# Fitting a nanobody to an EIIB subunit

Let's begin with an arginine. It sits in a loop of our target, the PTS transporter subunit EIIB from Agathobaculum, and our starting nanobody surrounds it with aromatic rings and charged side chains.

Here is the target: MQLSEAGVAGCAAAMLAAVGGRDNVLSIGSCMTRLRLCLRDSAAVDEAGLRAAGAAGVLRRADGEVHVVIGAGVHRLAREMEKLVQ

And here is the starting binder: EVQLVESGGGLVQAGGSLRLFCAASGFTFSSSLMAWLRQAPGKRREWVADISPDGRIFYADSVKDRFTISRDNAKNTVSLQMNSLKPEDTAIYFCARFSRSYDDDDDYDGVSANYWGQGTQVTVSS

Numbering runs sequentially along each chain, without an antibody scheme. Every structure and binding outcome here is a computational estimate, and none has been measured.

That arginine is the target's Arg40. It forms a salt bridge with the binder's Asp50 and rests against binder Trp47 and Phe58. The binder's Phe98 covers target Leu26 and Cys38, while framework Arg44 and Arg45 meet the target from Arg61 to Asp63. Each mutant is built on, and compared with, the best design so far, which I call the template.

## Y102D+N114P

The prediction for Y102D+N114P on the target is a probable wash. Both substitutions lie in the binder's CDR3 loop. Position 102 has no lasting contact before or after, and Pro114 trades a hydrogen bond to target Ser27 for packing against Cys38, perhaps an even exchange.

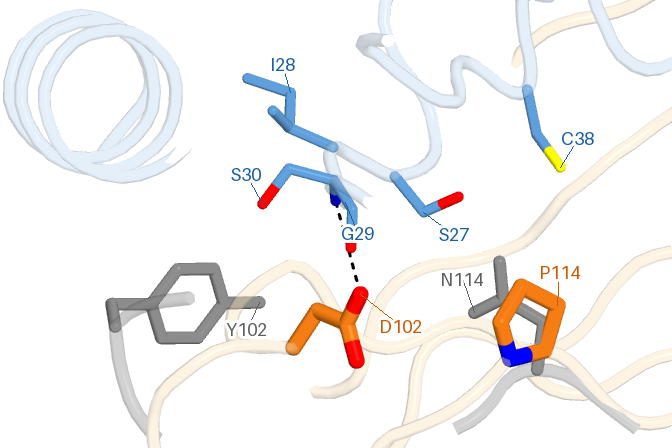
Y102D+N114P near target Ser27 to Ser30 and Cys38, with old side chains gray, new ones orange and target residues blue. Each close-up shows one of several predicted models, with close polar atoms joined by dashes; a bond that most other predictions lack is treated as absent in the text.

## S101D+S112G

The modelled grip of the S101D+S112G mutant neither tightens nor loosens. In CDR3, position 101 leaves target Glu82 and only grazes Gln86, while position 112 loses a faint touch on target Arg36. Neither serine seems to contribute much.

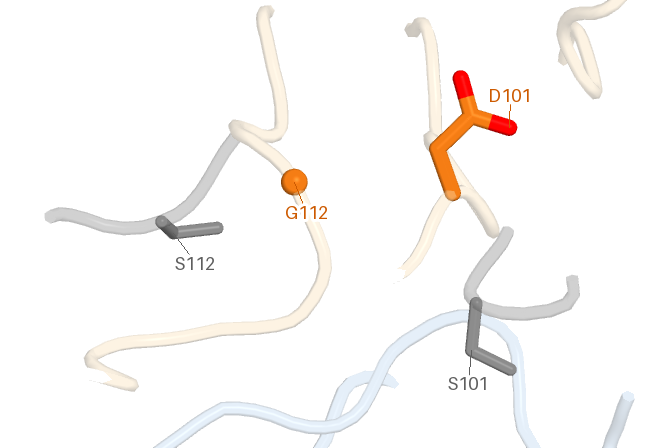
S101D+S112G, with the old binder laid onto the new pose.

## S99D

With S99D, predicted target engagement falls far below the template's. Ser99 in CDR3 merely brushes target Ser27, yet the mutant cannot be placed reliably on the target. So slight a contact doesn't explain the loss, though burying a charge here may be costly.

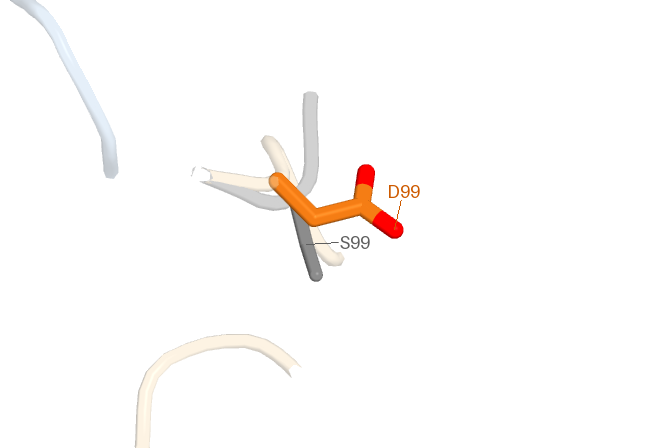
The binder's S99D substitution in close-up.

## Y102I

Y102I is computed to be a probable wash. Where the CDR3 tyrosine has no steady partner, isoleucine reaches the target's helix, lying against Ala78 and hydrogen-bonding through its backbone to Glu82. These contacts bring no evident gain, so we keep tyrosine.

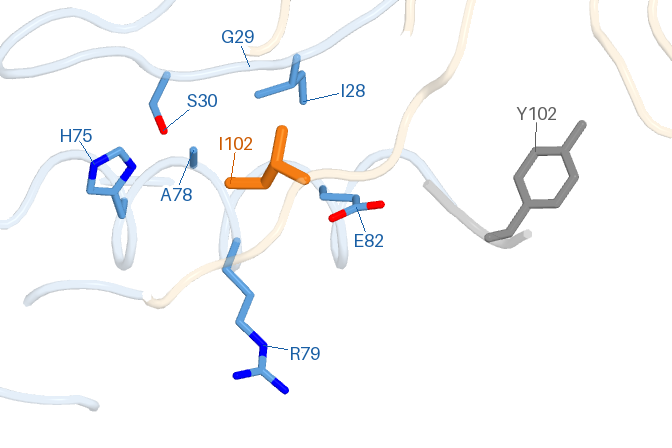
Y102I near target Ile28, Ala78 and Glu82, with the old binder laid onto the new pose.

## L33I

The predicted grip of the L33I mutant is about unchanged. Either side chain at this CDR1 position only skims target Leu26, so moving its branch point presumably matters little.

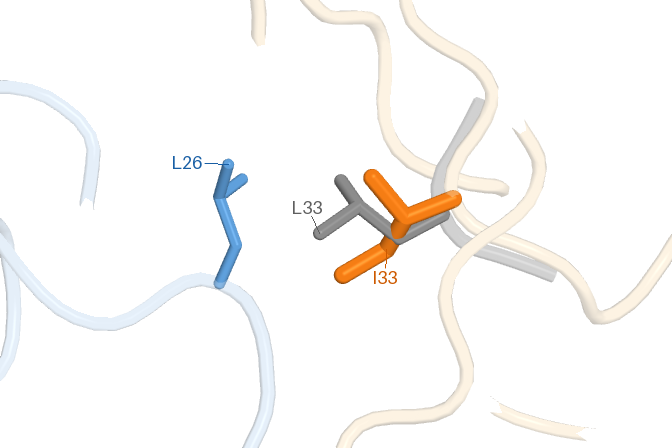
L33I beside target Leu26.

## F58G+Y102D

With F58G+Y102D, computed engagement is greatly reduced. No dependable pose emerges. Glycine removes the CDR2 ring that lies against target Arg40, whereas binder Tyr102 has no stable contact to lose. I suspect the glycine, since Y102D is tolerated alongside N114P, but this pair doesn't isolate it.

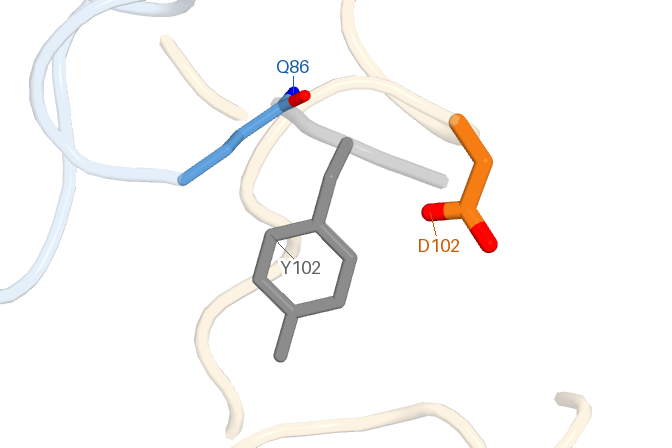
Y102D near target Gln86, with the mutant laid onto the earlier design's pose.

## S101F+D103N

The prediction for S101F+D103N is a probable improvement. Binder Ser101 touches only target Glu82, but phenylalanine spreads across Ile28, Glu82, Val85 and Gln86. Binder Asn103 packs against and hydrogen-bonds to target His75, where the aspartate has no regular partner.

Notice the neighbours, too: binder Tyr102 and Asp104 gain backbone hydrogen bonds with target Ser30. CDR3 appears to settle along the target's strand, although we can't divide the credit between the substitutions. This mutant becomes the template.

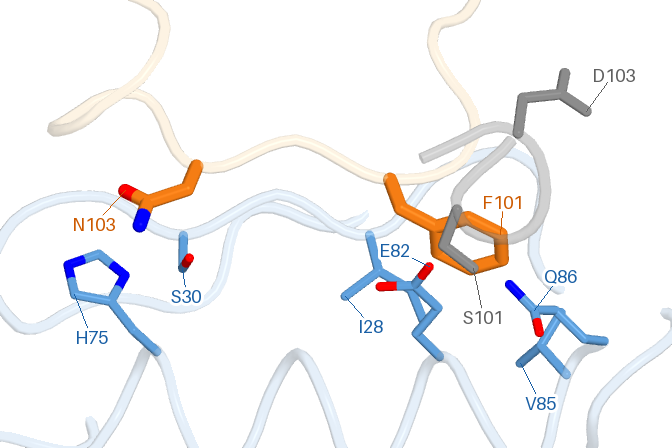
S101F+D103N with target Ile28, Ser30, His75, Glu82, Val85 and Gln86.

## Y102D

The modelled grip of the Y102D mutant loosens. In this template, Tyr102 pairs its backbone with target Ile28 and Ser30, lies over Ile28 and Gly29, and hydrogen-bonds to Arg36. Aspartate keeps none of that. Binder Trp116 also leaves target Asp63, while binder Arg100 picks up target Val85. The tyrosine apparently matters once its loop lies against the strand, and it stays.

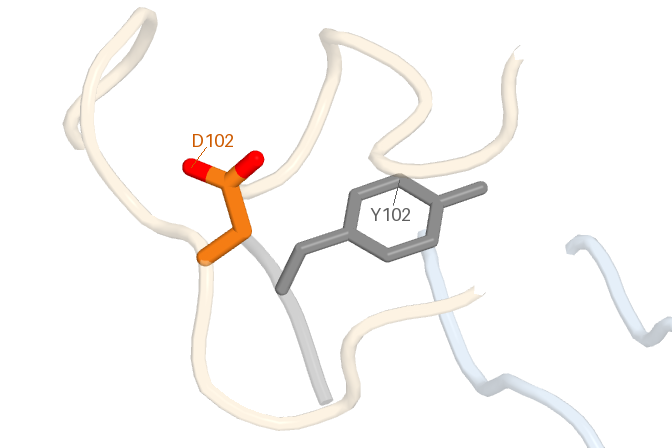
Y102D, with the old binder laid onto the new pose.

## F58L

With F58L, predicted engagement is reduced relative to the template. Leucine still meets target Arg40, but framework Arg45 loses its backbone bond to target Ala62 and its packing against Asp63. A flat ring may suit arginine's flat, charged tip better, and so help hold the framework in place.

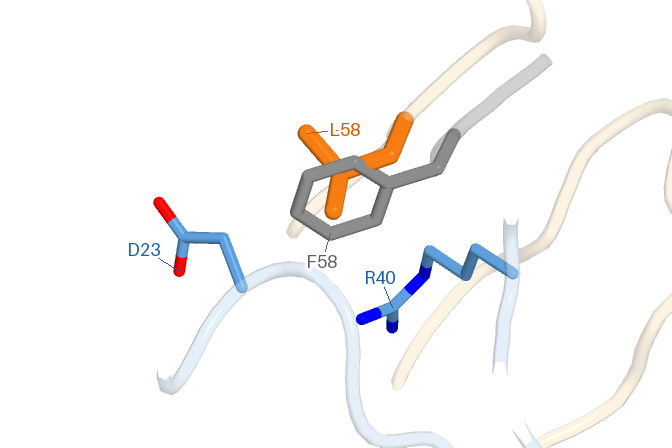
F58L with target Asp23 and Arg40.

## R100P

R100P is computed to be a probable improvement. Arg100 in CDR3 hydrogen-bonds to the backbone of target Leu26, but also brings positive charge close to target Arg40. Proline gives up that bond and keeps the backbone pairing with target Ile28. Binder Trp116 loses contact with target Asp63. Relief from repulsion, a stiffer loop, or both may outweigh those losses, and Pro100 joins the template.

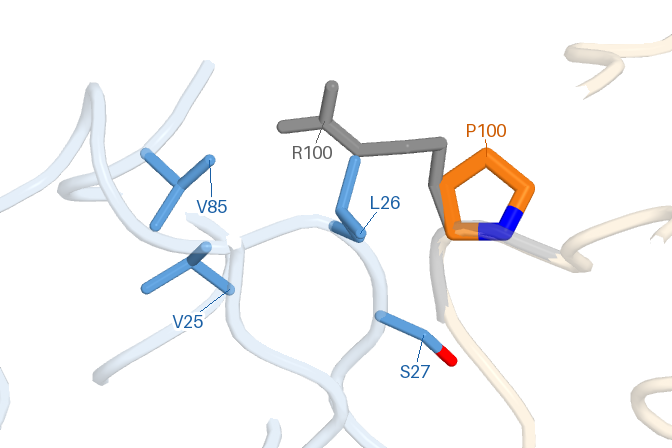
R100P with target Val25, Leu26, Ser27 and Val85.

## L33V+D104W

The grip of the L33V+D104W mutant is expected to loosen. Val33 in CDR1, like leucine, hardly reaches target Leu26. Trp104 in CDR3 keeps the backbone bond to target Ser30 and adds packing against Ser30, Cys31 and Arg36, but binder Arg45 lets go of target Ala62 and Asp63. The bulky ring may tilt the binder, though we can't rule out the valine. Neither is kept.

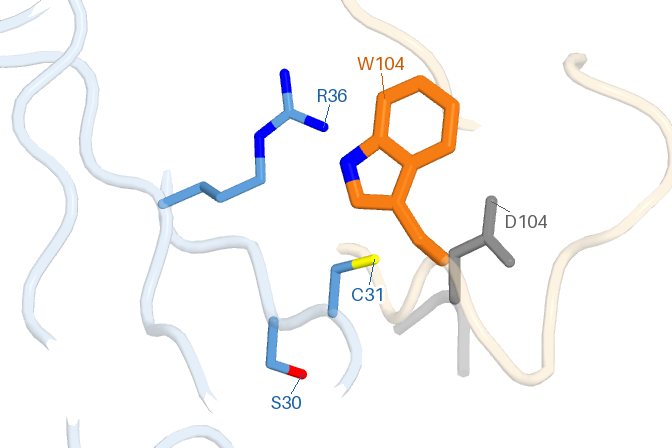
D104W with target Ser30, Cys31 and Arg36.

## D104L

With D104L, modelled engagement improves on the template. Leucine preserves the backbone bond to target Ser30 and adds contact with Cys31, with no loss at the framework. A moderately sized nonpolar side chain plausibly suits that cysteine better than a carboxylate does. We carry Leu104 forward.

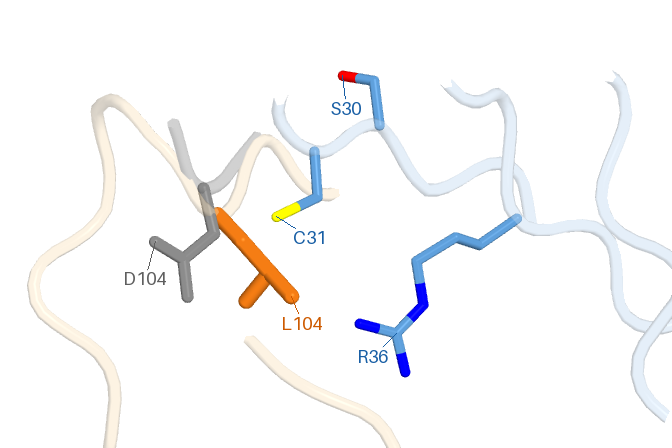
D104L with target Ser30, Cys31 and Arg36.

## S99T

The prediction for S99T is a probable wash. Binder position 99 now makes a backbone hydrogen bond to target Ser27, and threonine retains it. The extra methyl seems to fit without helping, so serine stays.

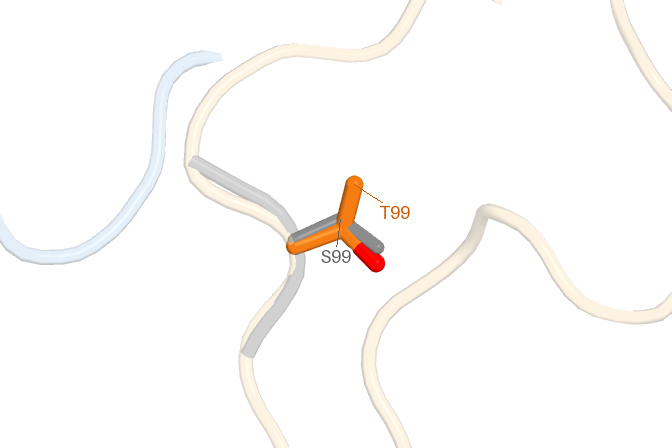
The binder's S99T substitution in close-up.

## F101K+L104D

The computed grip of the F101K+L104D mutant loosens drastically. In the template, Phe101 lies against target Ile28, Ala78, Arg79 and Glu82, and binder Leu104 meets target Cys31. The mutant finds no convincing placement. Because L104D simply restores the previous template, the collapse points to lysine, whose charge probably fits poorly between the target's strand and helix.

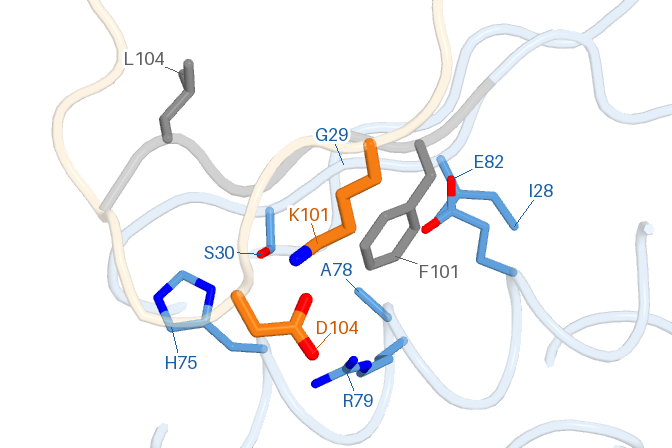
F101K+L104D with target Ile28, Ser30, Ala78, Arg79 and Glu82.

## F101M

With F101M, predicted engagement is far below the template's. Methionine abandons the phenylalanine's partners and lies against target Arg36. Binder Arg44 loses target Arg60, and binder Phe58 gains target Asp23. Being nonpolar is apparently not enough at position 101, where a broad, rigid ring may be needed.

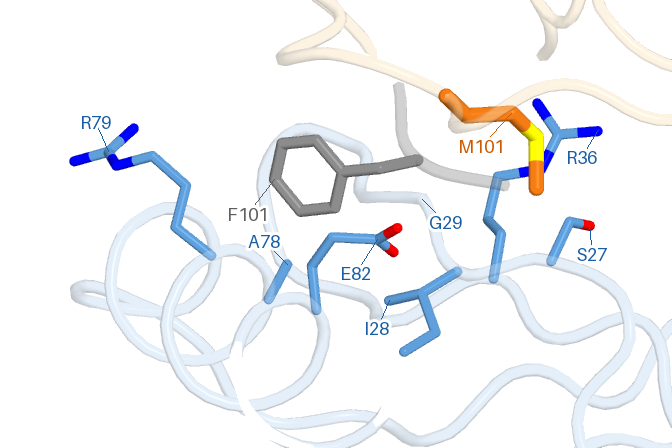
F101M with target Ile28, Arg36, Ala78, Arg79 and Glu82.

## D106S+N114P

D106S+N114P is modelled as a probable wash. CDR3 position 106 has no persistent contact with either side chain, and Pro114 again swaps the hydrogen bond to target Ser27 for packing against Cys38. The template stands.

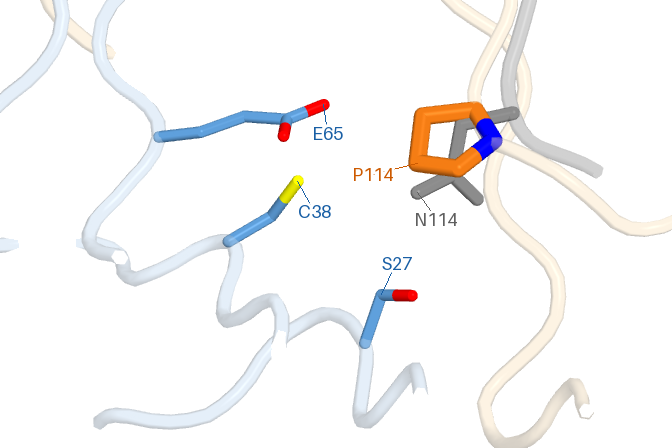
N114P with target Ser27, Cys38 and Glu65.

## Y102K

The predicted grip of the Y102K mutant loosens sharply. Tyrosine's backbone pairing with target Ile28 and Ser30 gives way to glancing contacts with Ile28, Gly29 and Glu82. The binder shifts, losing the bonds from its Ser99 and Pro100 to target Ser27 and Ile28, and the contact from its Arg44 to target Arg60. The tyrosine ring likely helps keep this whole stretch aligned, so we retain it.

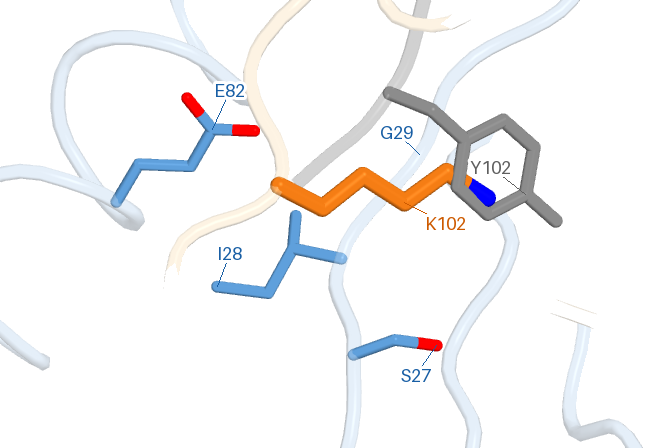
Y102K near target Ser27, Ile28, Gly29 and Glu82, with the old binder laid onto the new pose.

## R100P+S101F+D103N+D104L

Our best design carries R100P+S101F+D103N+D104L. It has a confidently modelled interface and is predicted to bind far better than the start.

Here is its sequence: EVQLVESGGGLVQAGGSLRLFCAASGFTFSSSLMAWLRQAPGKRREWVADISPDGRIFYADSVKDRFTISRDNAKNTVSLQMNSLKPEDTAIYFCARFSPFYNLDDDYDGVSANYWGQGTQVTVSS

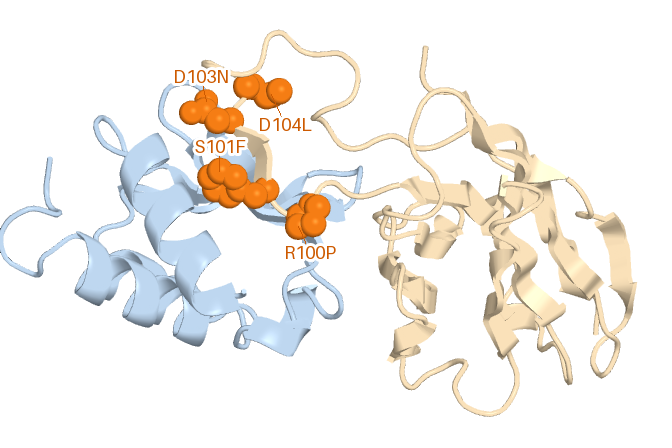
The final complex, with the target pale blue, the binder pale orange and side chains that differ from the start as orange spheres.

So what does this target want? The predictions favor a CDR3 that runs along target Ser27 to Ser30, held by backbone hydrogen bonds. On the binder, they favor a small neutral residue at 99, proline at 100, phenylalanine at 101 to bridge strand and helix, and tyrosine at 102 over the strand. Further along, the binder's polar Asn103 and Asp105 hydrogen-bond to target His75, and its nonpolar Leu104 meets target Cys31.

Around target Arg40, the favored design keeps aromatic Trp47 and Phe58 and acidic Asp50, with framework Arg44 and Arg45 seated against target Arg60 to Asp63. The predictions argue against charge at binder positions 99 to 102 once the loop is seated, against giving up the rings at 58, 101 and 102, and, less certainly, against great bulk at 104.